# Design review: a nanobody against a PqqA binding protein

The nanobody covered a mostly helical surface of a PqqA binding protein from Pseudomonadota, where hydrophobic side chains lie among polar residues and adjoining loops. All structures and outcomes here were predicted by computer, and none has been tested experimentally.

Target sequence: MNGPSLATTVVPRVGAGFRLQWEPAQDAHVLLYPEGMVKLNPSAGEIMKRCDGERSLGAIVNELETVFNAQGLHGDVEAFVRMAGQQRWLQWD

Starting nanobody (VHH, 115 residues): QLQLVESGGGLVQAGGSMRLSCAASRNIAMDTVGWHRQAPGKQRELVAKIFGDTTDYADSVKGRFTISRDNTKNTVYLQMNSLKVEDTAVYYCAAQDFLTNPLYWGQGTQVTVSS

Predicted structure:
């Protein structure tokens, strides 16, 4: 379960073939692709909507810590980004 | 791993108030956390849930129950006011891990409302 850590400087973006969208009928963010969709839980949606190819992992963590009035989110956010990369939901250079 | 420990249950007279606590073994600021209850002979039902500052309630408890959280203590609360005999149940805290999406449950705390 422990993969290599991600540098805080990686800049994730939504993966090719997926489109992130708010879906009112699901009351959730979804990832759309040609054959279907993935429904995201609320925290996944909050992370994914900040993965715009402009914000680094470090910036995303800082923003989430501010918005959620929380500390120590780096490990959880990094783990999510790594898993999402494995699923091709996210990509980075 | 996430461990959840409920506390604060007990016996209370109808019309009274009680506050339940759910202490988590790790940071739950980005988890969806909810209170569920199961009365004898009934199915477990969602009572309230919280994600960030967004809350949602079952119709049967709106206006009487308030869910809240203190992220500095990794704790979620359920304030129960104007209690009714129908609120008698075992109350469970549940949290959904955003990484792998499993649902973790506490062991439950009994709330008994006497008339």
């Amino acid at each position: 379960m422990n993969g290599p850590s991600l540098a805080t400087t990686v800049v994730p973006r939504v993966g090719a073939g997926f489109r992130l969208q708010w879906e009112p009928a699901q009351d959730a963010h979804v990832l759309l692709y040609p054959e279907g969709m993935v429904k995201l839980n609320p925290s996944a949606g909050e992370i994914m909507k900040r993965c715009d190819g402009e914000r680094s992992l470090g910036a995303i963590v800082n923003e989430l810590e501010t918005v959620f009035n929380a500390q120590g989110l780096h490990g959880d956010v990094e783990a999510f980004v790594r898993m999402a990369g494995q699923q091709r939901w996210l990509q980075w250079d | 791993q996430l461990q959840l420990v409920e506390s604060g249950g007990g016996l209370v007279q109808a019309g009274g108030s009680m506050r339940l606590s759910c202490a988590a073994s790790r940071n739950i600021a980005m988890d969806t956390v909810g209170w569920h209850r199961q009365a004898p002979g009934k199915q477990r039902e969602l009572v309230a849930k919280i994600f960030g500052d967004t809350t949602d309630y079952a119709d049967s408890v709106k206006g009487r129950f308030t869910i809240s959280r203190d992220n500095t203590k990794n704790t979620v609360y359920l304030q129960m006011n104007s209690l009714k005999v129908e609120d008698t149940a075992v109350y469970y805290c549940a949290a959904q891990d955003f990484l792998t999406n499993p649902l973790y449950w506490g062991q439950g705390t009994q709330v008994t409302v006497s008339s």

Numbering is sequential along each chain and follows no antibody scheme.

In the starting design, Met30 of CDR1 lay against the target's Ser43, Leu64, Phe68 and Leu73, and Phe51 of CDR2 covered the neighbouring patch around Pro42. In CDR3, Phe98 and Leu99 met the helix carrying target Phe80, while Asn101 hydrogen-bonded to target Asn41. The binder's Asn27 and framework Asn71 bonded to the target backbone at Gln71 and Phe68, respectively.

## CDR2 and CDR3 at the edges of the site

G52S, in CDR2, outperformed the starting design by a wide margin in silico. Glycine had only grazed target Phe68, whereas serine rested against that ring and hydrogen-bonded to the backbone of Val67. Binder Asn71 also gained a bond to the backbone of target Asn69, although Phe51 and Phe98 each gave up some packing. A small hydrogen-bond donor appeared to suit this edge, and Ser52 was carried forward.

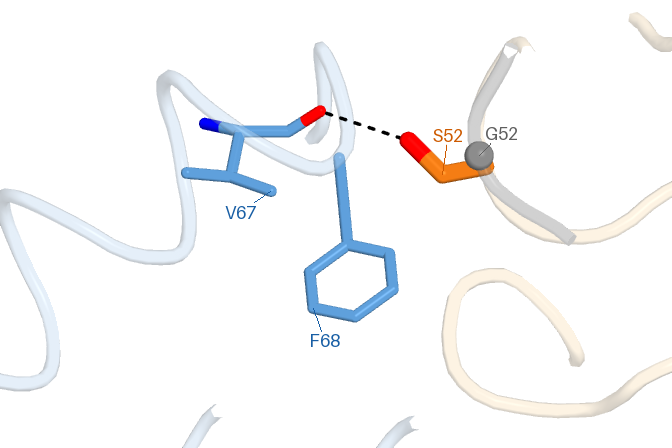
G52S beside target Val67 and Phe68, with the old residue in gray, the new side chain in orange and target residues in blue. Each close-up shows one of several predicted models, with close polar atoms joined by dashes; the text goes by what most predictions agree on, which may be fewer bonds.

N101D, in CDR3, scored below the best design so far. Asparagine had bonded to target Asn41, but aspartate found no steady partner, and binder Asn71 lost its bond to target Asn69. The two side chains are similar in size, so the added charge or the loss of the amide donor probably mattered.

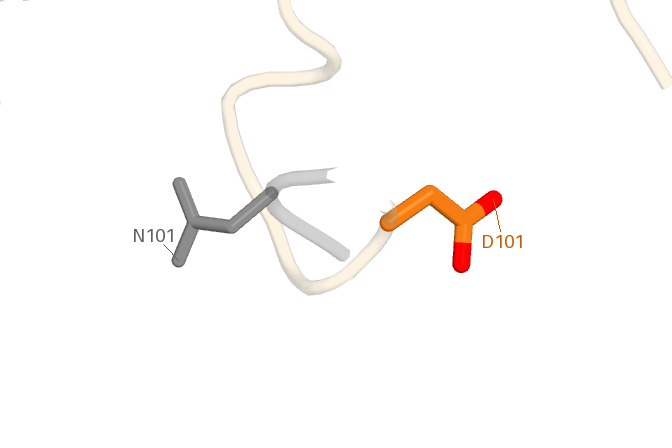
N101D, with the earlier binder laid onto the variant's pose and no target residue near enough to draw.

With F98Q, also in CDR3, predicted affinity was much lower. Phenylalanine had lain against target Ser43, Asp76 and Phe80, with its backbone bonded to Asn41. Glutamine kept only the Ser43 contact, and the binder's bonds to target Val67 and Asn69 disappeared too. The broad ring may have helped seat the whole nanobody.

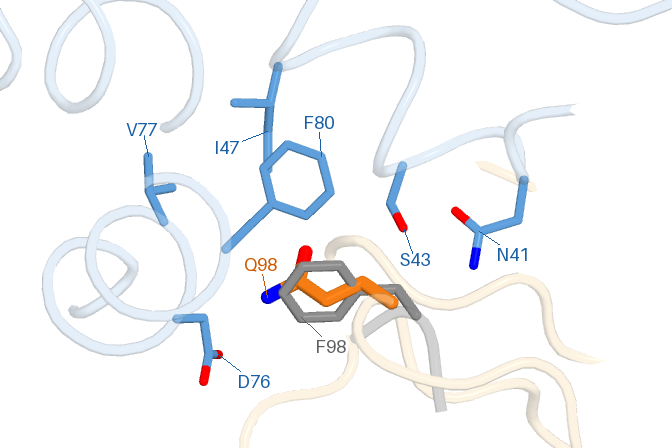
F98Q among target Asn41, Ser43, Asp76 and Phe80.

The CDR2 variant F51E was predicted to bind more weakly than the best design so far. Phenylalanine had covered target Pro42, Ser43 and Phe68, while glutamate reached only Pro42, and the bonds to target Val67 and Asn69 were again lost. A flexible, charged side chain seemed a poor replacement for a ring on this patch.

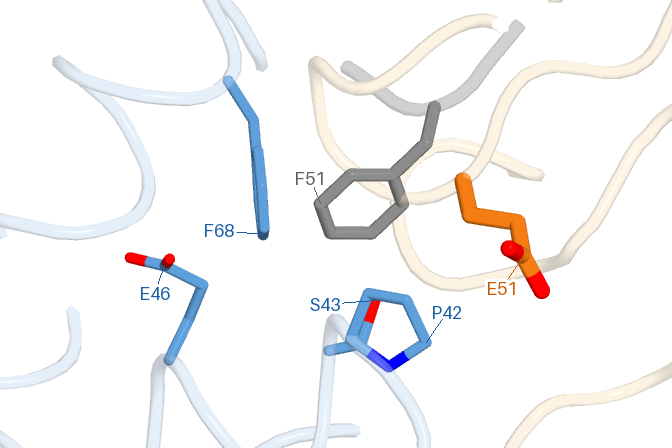
F51E facing target Pro42, Ser43, Glu46 and Phe68.

Combining F51V in CDR2 with L99E and N101G in CDR3 gave a variant that underperformed badly in silico and could not be placed reliably on the target. It lacked the ring beside target Pro42, the leucine against Ala79, Phe80 and Met83, and the amide that bonded to Asn41. The cost of each loss could not be separated.

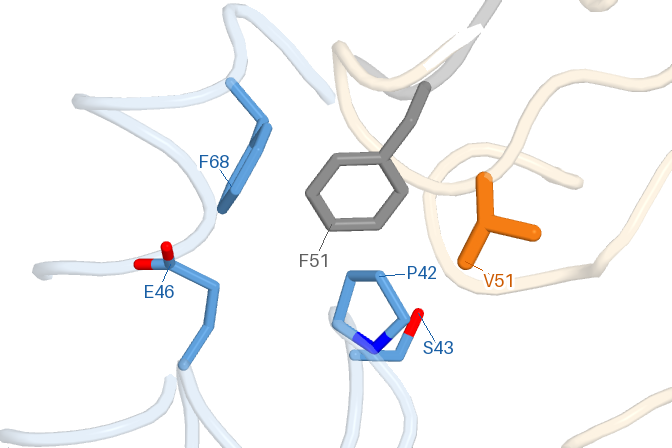
F51V with target Pro42, Ser43, Glu46 and Phe68.

## The loops around target Ser43 and Phe68

N27V, S52I and L99F, one substitution in each CDR, together scored far below the best design so far. The binder shifted: Phe99 occupied the patch around target Phe68 and Leu73 where Met30 had sat, Ile52 moved to target Ala79 and Phe80, and Val27 reached target Lys39 and Trp89. These new contacts evidently did not compensate for the original arrangement, though no single substitution could be blamed.

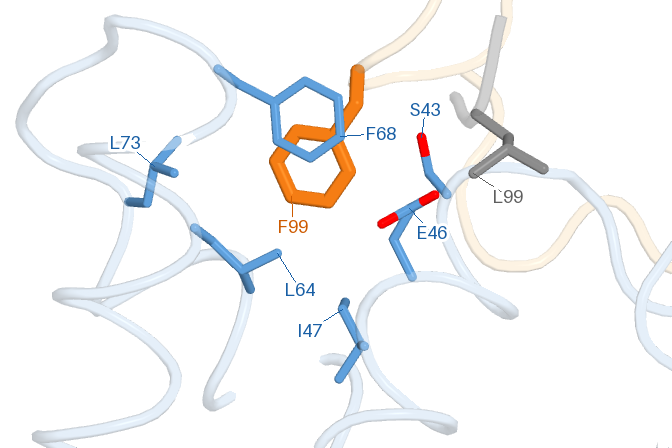
L99F near target Ser43, Ile47, Phe68 and Leu73, with the earlier binder laid onto the variant's pose.

F51H was predicted to bind more tightly than the best design so far, which still carried only G52S. Histidine preserved the packing against target Pro42 and Phe68 and added hydrogen bonds to both the backbone and side chain of Ser43. Given the glutamate result, the likely advantage was polarity within a flat ring. His51 was kept alongside Ser52.

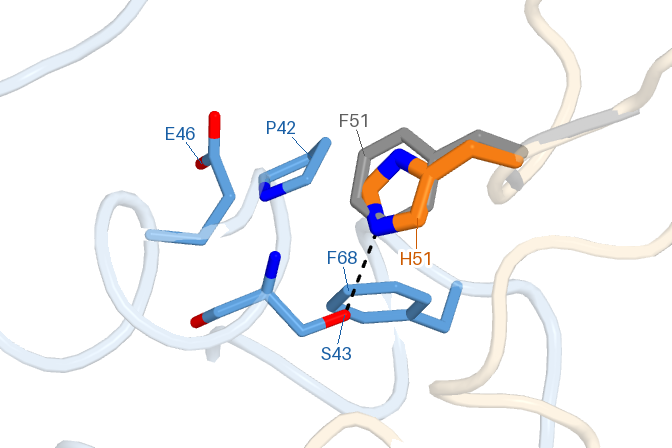
F51H facing target Pro42, Ser43, Glu46 and Phe68.

Predicted affinity was far lower with N27Y in CDR1. Asparagine had only skimmed target Gln71, Gly72, Leu73 and Asp76. Tyrosine instead lay against target Met83 and Trp89, with the binder in a different pose. A large aromatic group may have favored another patch or fitted poorly at the original one, so light contact did not mean the position was free to change.

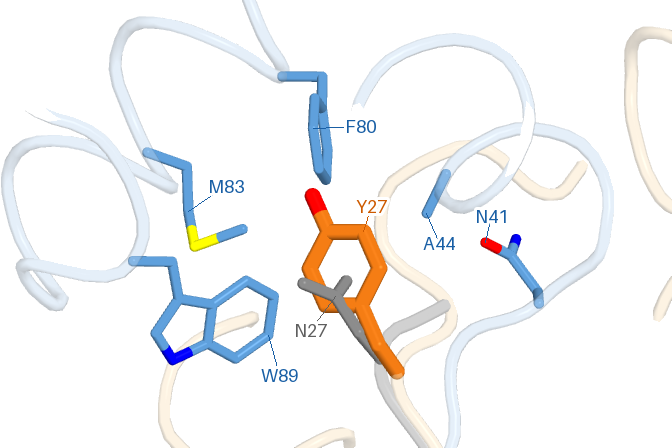
N27Y near target Phe80, Met83 and Trp89, with the earlier binder laid onto the variant's pose.

A variant with M30W, S52G and F98D, spanning the three CDRs, underperformed severely in silico and had no dependable pose. It enlarged the methionine that had fitted among target Ile47, Phe68, Leu73 and Val77, removed the hydroxyl bonded to Val67, and replaced the ring against Phe80 with a charge. Any of these could have contributed.

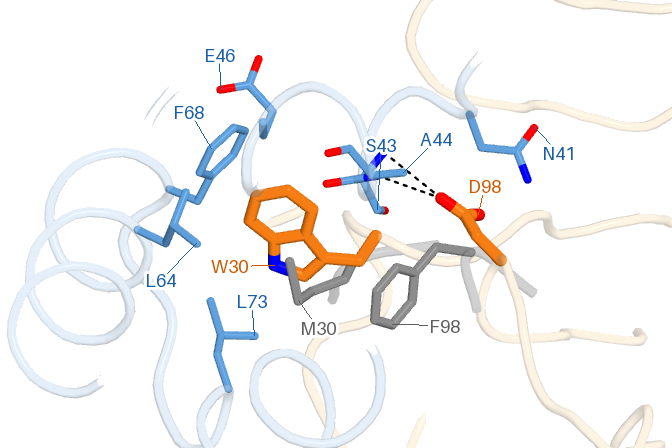
M30W and F98D with target Asn41, Ser43, Leu64, Phe68 and Leu73.

H51F, S52G and D53T, all in CDR2, scored below the best design so far. Returning to Phe51 and Gly52 removed the hydrogen bonds from these positions to target Ser43 and Val67, while Thr53 only brushed Val67. This agreed with the earlier single substitutions, and His51 and Ser52 stayed.

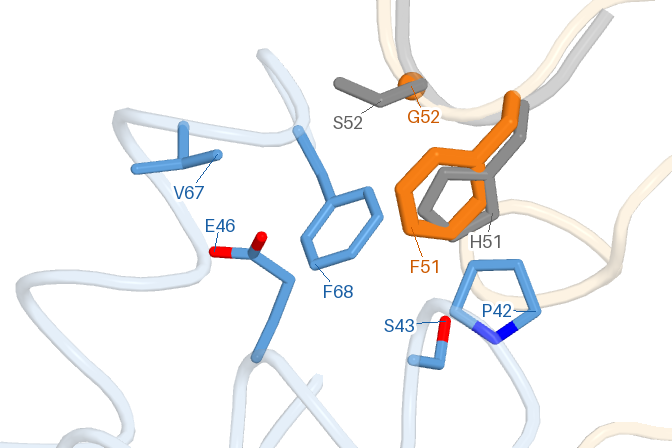
H51F and S52G beside target Pro42, Ser43, Val67 and Phe68.

D53T and T54S in CDR2, together with P102G in CDR3, outperformed the best design so far in silico. None of the original residues had steady contact with the target, and among the replacements only Thr53 made even a glancing one, with Val67. The contacts did not explain the gain or show which substitution produced it. All three were carried forward.

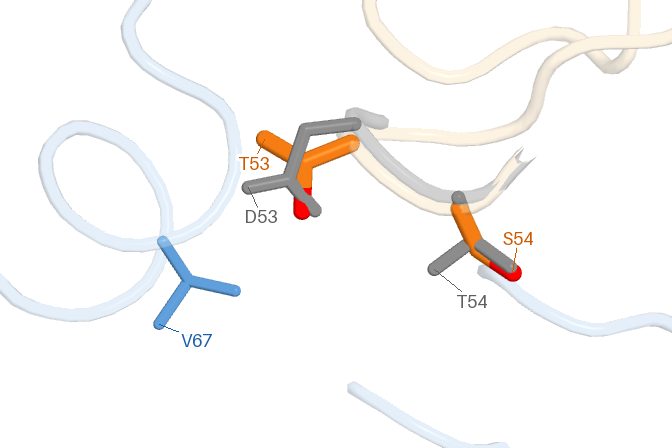
D53T and T54S near target Val67.

## The hydrophobic centre and its rim

With M30H in CDR1, the nanobody was predicted to bind much more weakly. Methionine had nestled among target Ser43, Ile47, Phe68, Leu73 and Val77, with its backbone bonded to Ser43, but the histidine variant had no reliable placement. The polar ring that suited position 51 was probably too rigid or too polar for this greasier pocket.

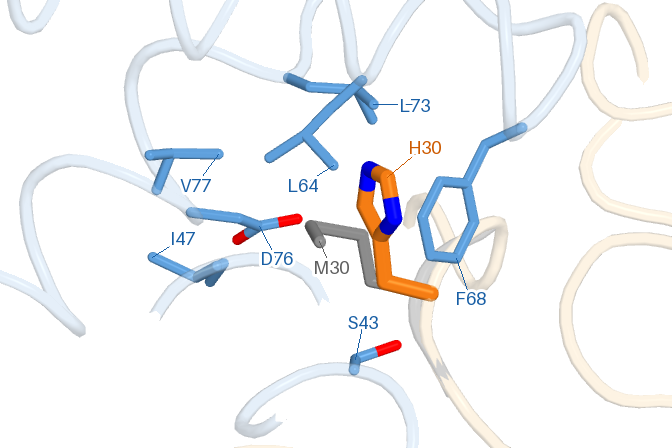
M30H among target Ile47, Phe68, Leu73 and Val77, with the variant laid onto the earlier design's pose.

S52D, in CDR2, scored far below the best design so far. Aspartate still touched target Phe68 but lost the bond to the Val67 backbone, and binder Asn71 lost its bond to target Asn69. Unlike a hydroxyl, a carboxylate cannot donate a hydrogen bond to a backbone carbonyl, which plausibly explains the drop.

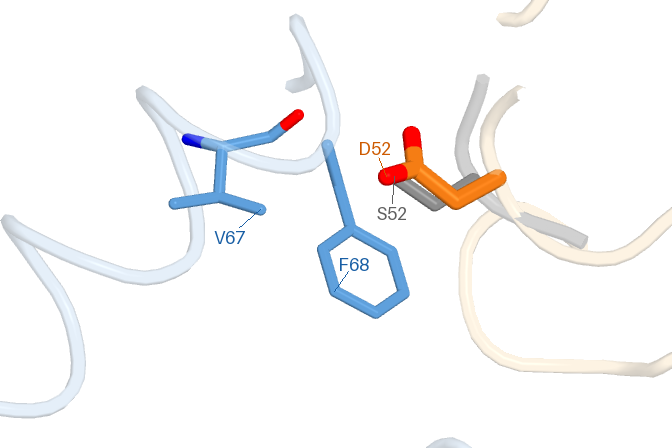
S52D beside target Val67 and Phe68.

N27D in CDR1, combined with F98W and N101S in CDR3, gave much lower predicted affinity and left the pose uncertain. The variant introduced an acid at a position near target Asp76, enlarged the ring that had met Phe80 and shortened the partner of Asn41. Tryptophan at position 98 therefore could not be judged on its own.

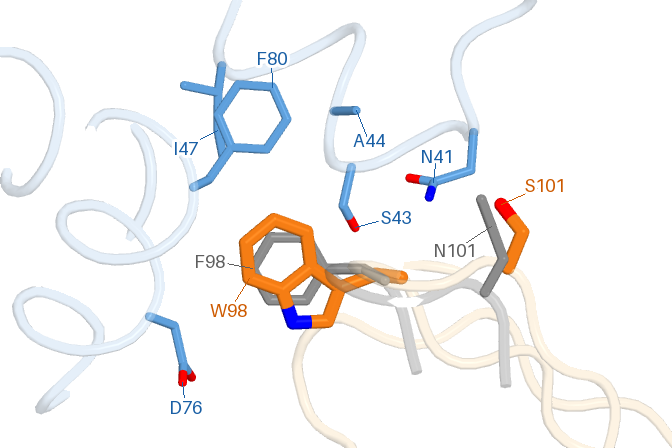
F98W and N101S with target Asn41, Ser43, Asp76 and Phe80.

The CDR1 substitution M30V underperformed by a large margin in silico. Valine retained the backbone bond to target Ser43 and touched Leu73 and Asp76, but no longer reached Ile47, Phe68 or Val77. Hydrophobicity alone was apparently insufficient, and the pocket seemed to need methionine's length and flexibility as well.

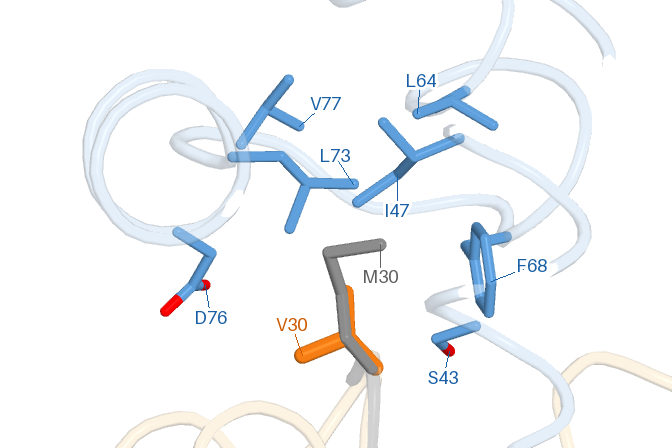
M30V among target Ser43, Ile47, Phe68, Leu73, Asp76 and Val77.

## CDR3 against the Phe80 helix

F98H was predicted to bind more weakly than the best design so far. Histidine kept the backbone bond to target Asn41 and the contact with Asp76, but lost the packing against Ser43 and Phe80. Together with the glutamine result, this suggested a preference for a nonpolar ring here.

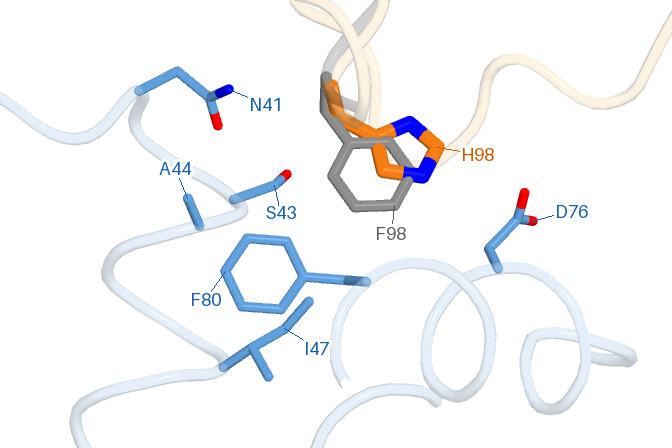
F98H among target Asn41, Ser43, Asp76 and Phe80.

At the adjacent position, L99N lowered predicted affinity. Leucine had spanned target Ala79, Phe80 and Met83, whereas asparagine touched only Phe80. The two are similar in size, so the polar amide was probably mismatched to this hydrophobic helix face.

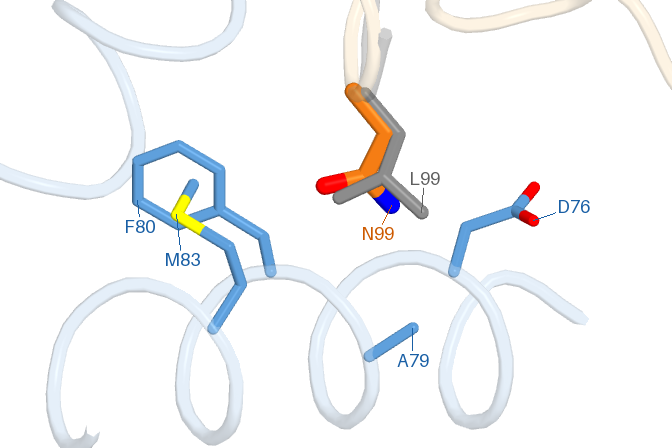
L99N beside target Asp76, Ala79, Phe80 and Met83.

## The interface as a whole

The best design overall carried F51H, G52S, D53T, T54S and P102G. It scored far above the starting nanobody, and its interface was predicted with confidence.

Final sequence: QLQLVESGGGLVQAGGSMRLSCAASRNIAMDTVGWHRQAPGKQRELVAKIHSTSTDYADSVKGRFTISRDNTKNTVYLQMNSLKVEDTAVYYCAAQDFLTNGLYWGQGTQVTVSS

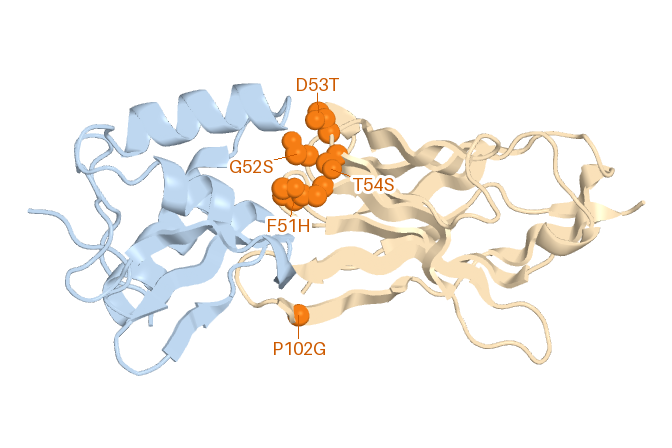
The final complex, with the target in pale blue, the binder in pale orange and side chains that differ from the start as orange spheres.

The predictions favored three hydrophobic anchors on the binder: a long, flexible Met30 among target Ile47, Phe68, Leu73 and Val77, an aromatic Phe98 against target Phe80, and an aliphatic Leu99 across target Ala79, Phe80 and Met83. Around them, they favored neutral hydrogen-bonding groups. The ring of His51 paired with target Ser43, the small hydroxyl of Ser52 with the Val67 backbone, framework Asn71 with the backbone of Phe68 and Asn69, and Asn101 with Asn41. The binder's Thr53, Ser54 and Gly102 were supported only as a set.

The same predictions argued against acidic side chains at binder positions 51, 52 and 101, polar replacements for any of the three anchors, a short branched residue at 30, and a bulky aromatic at 27.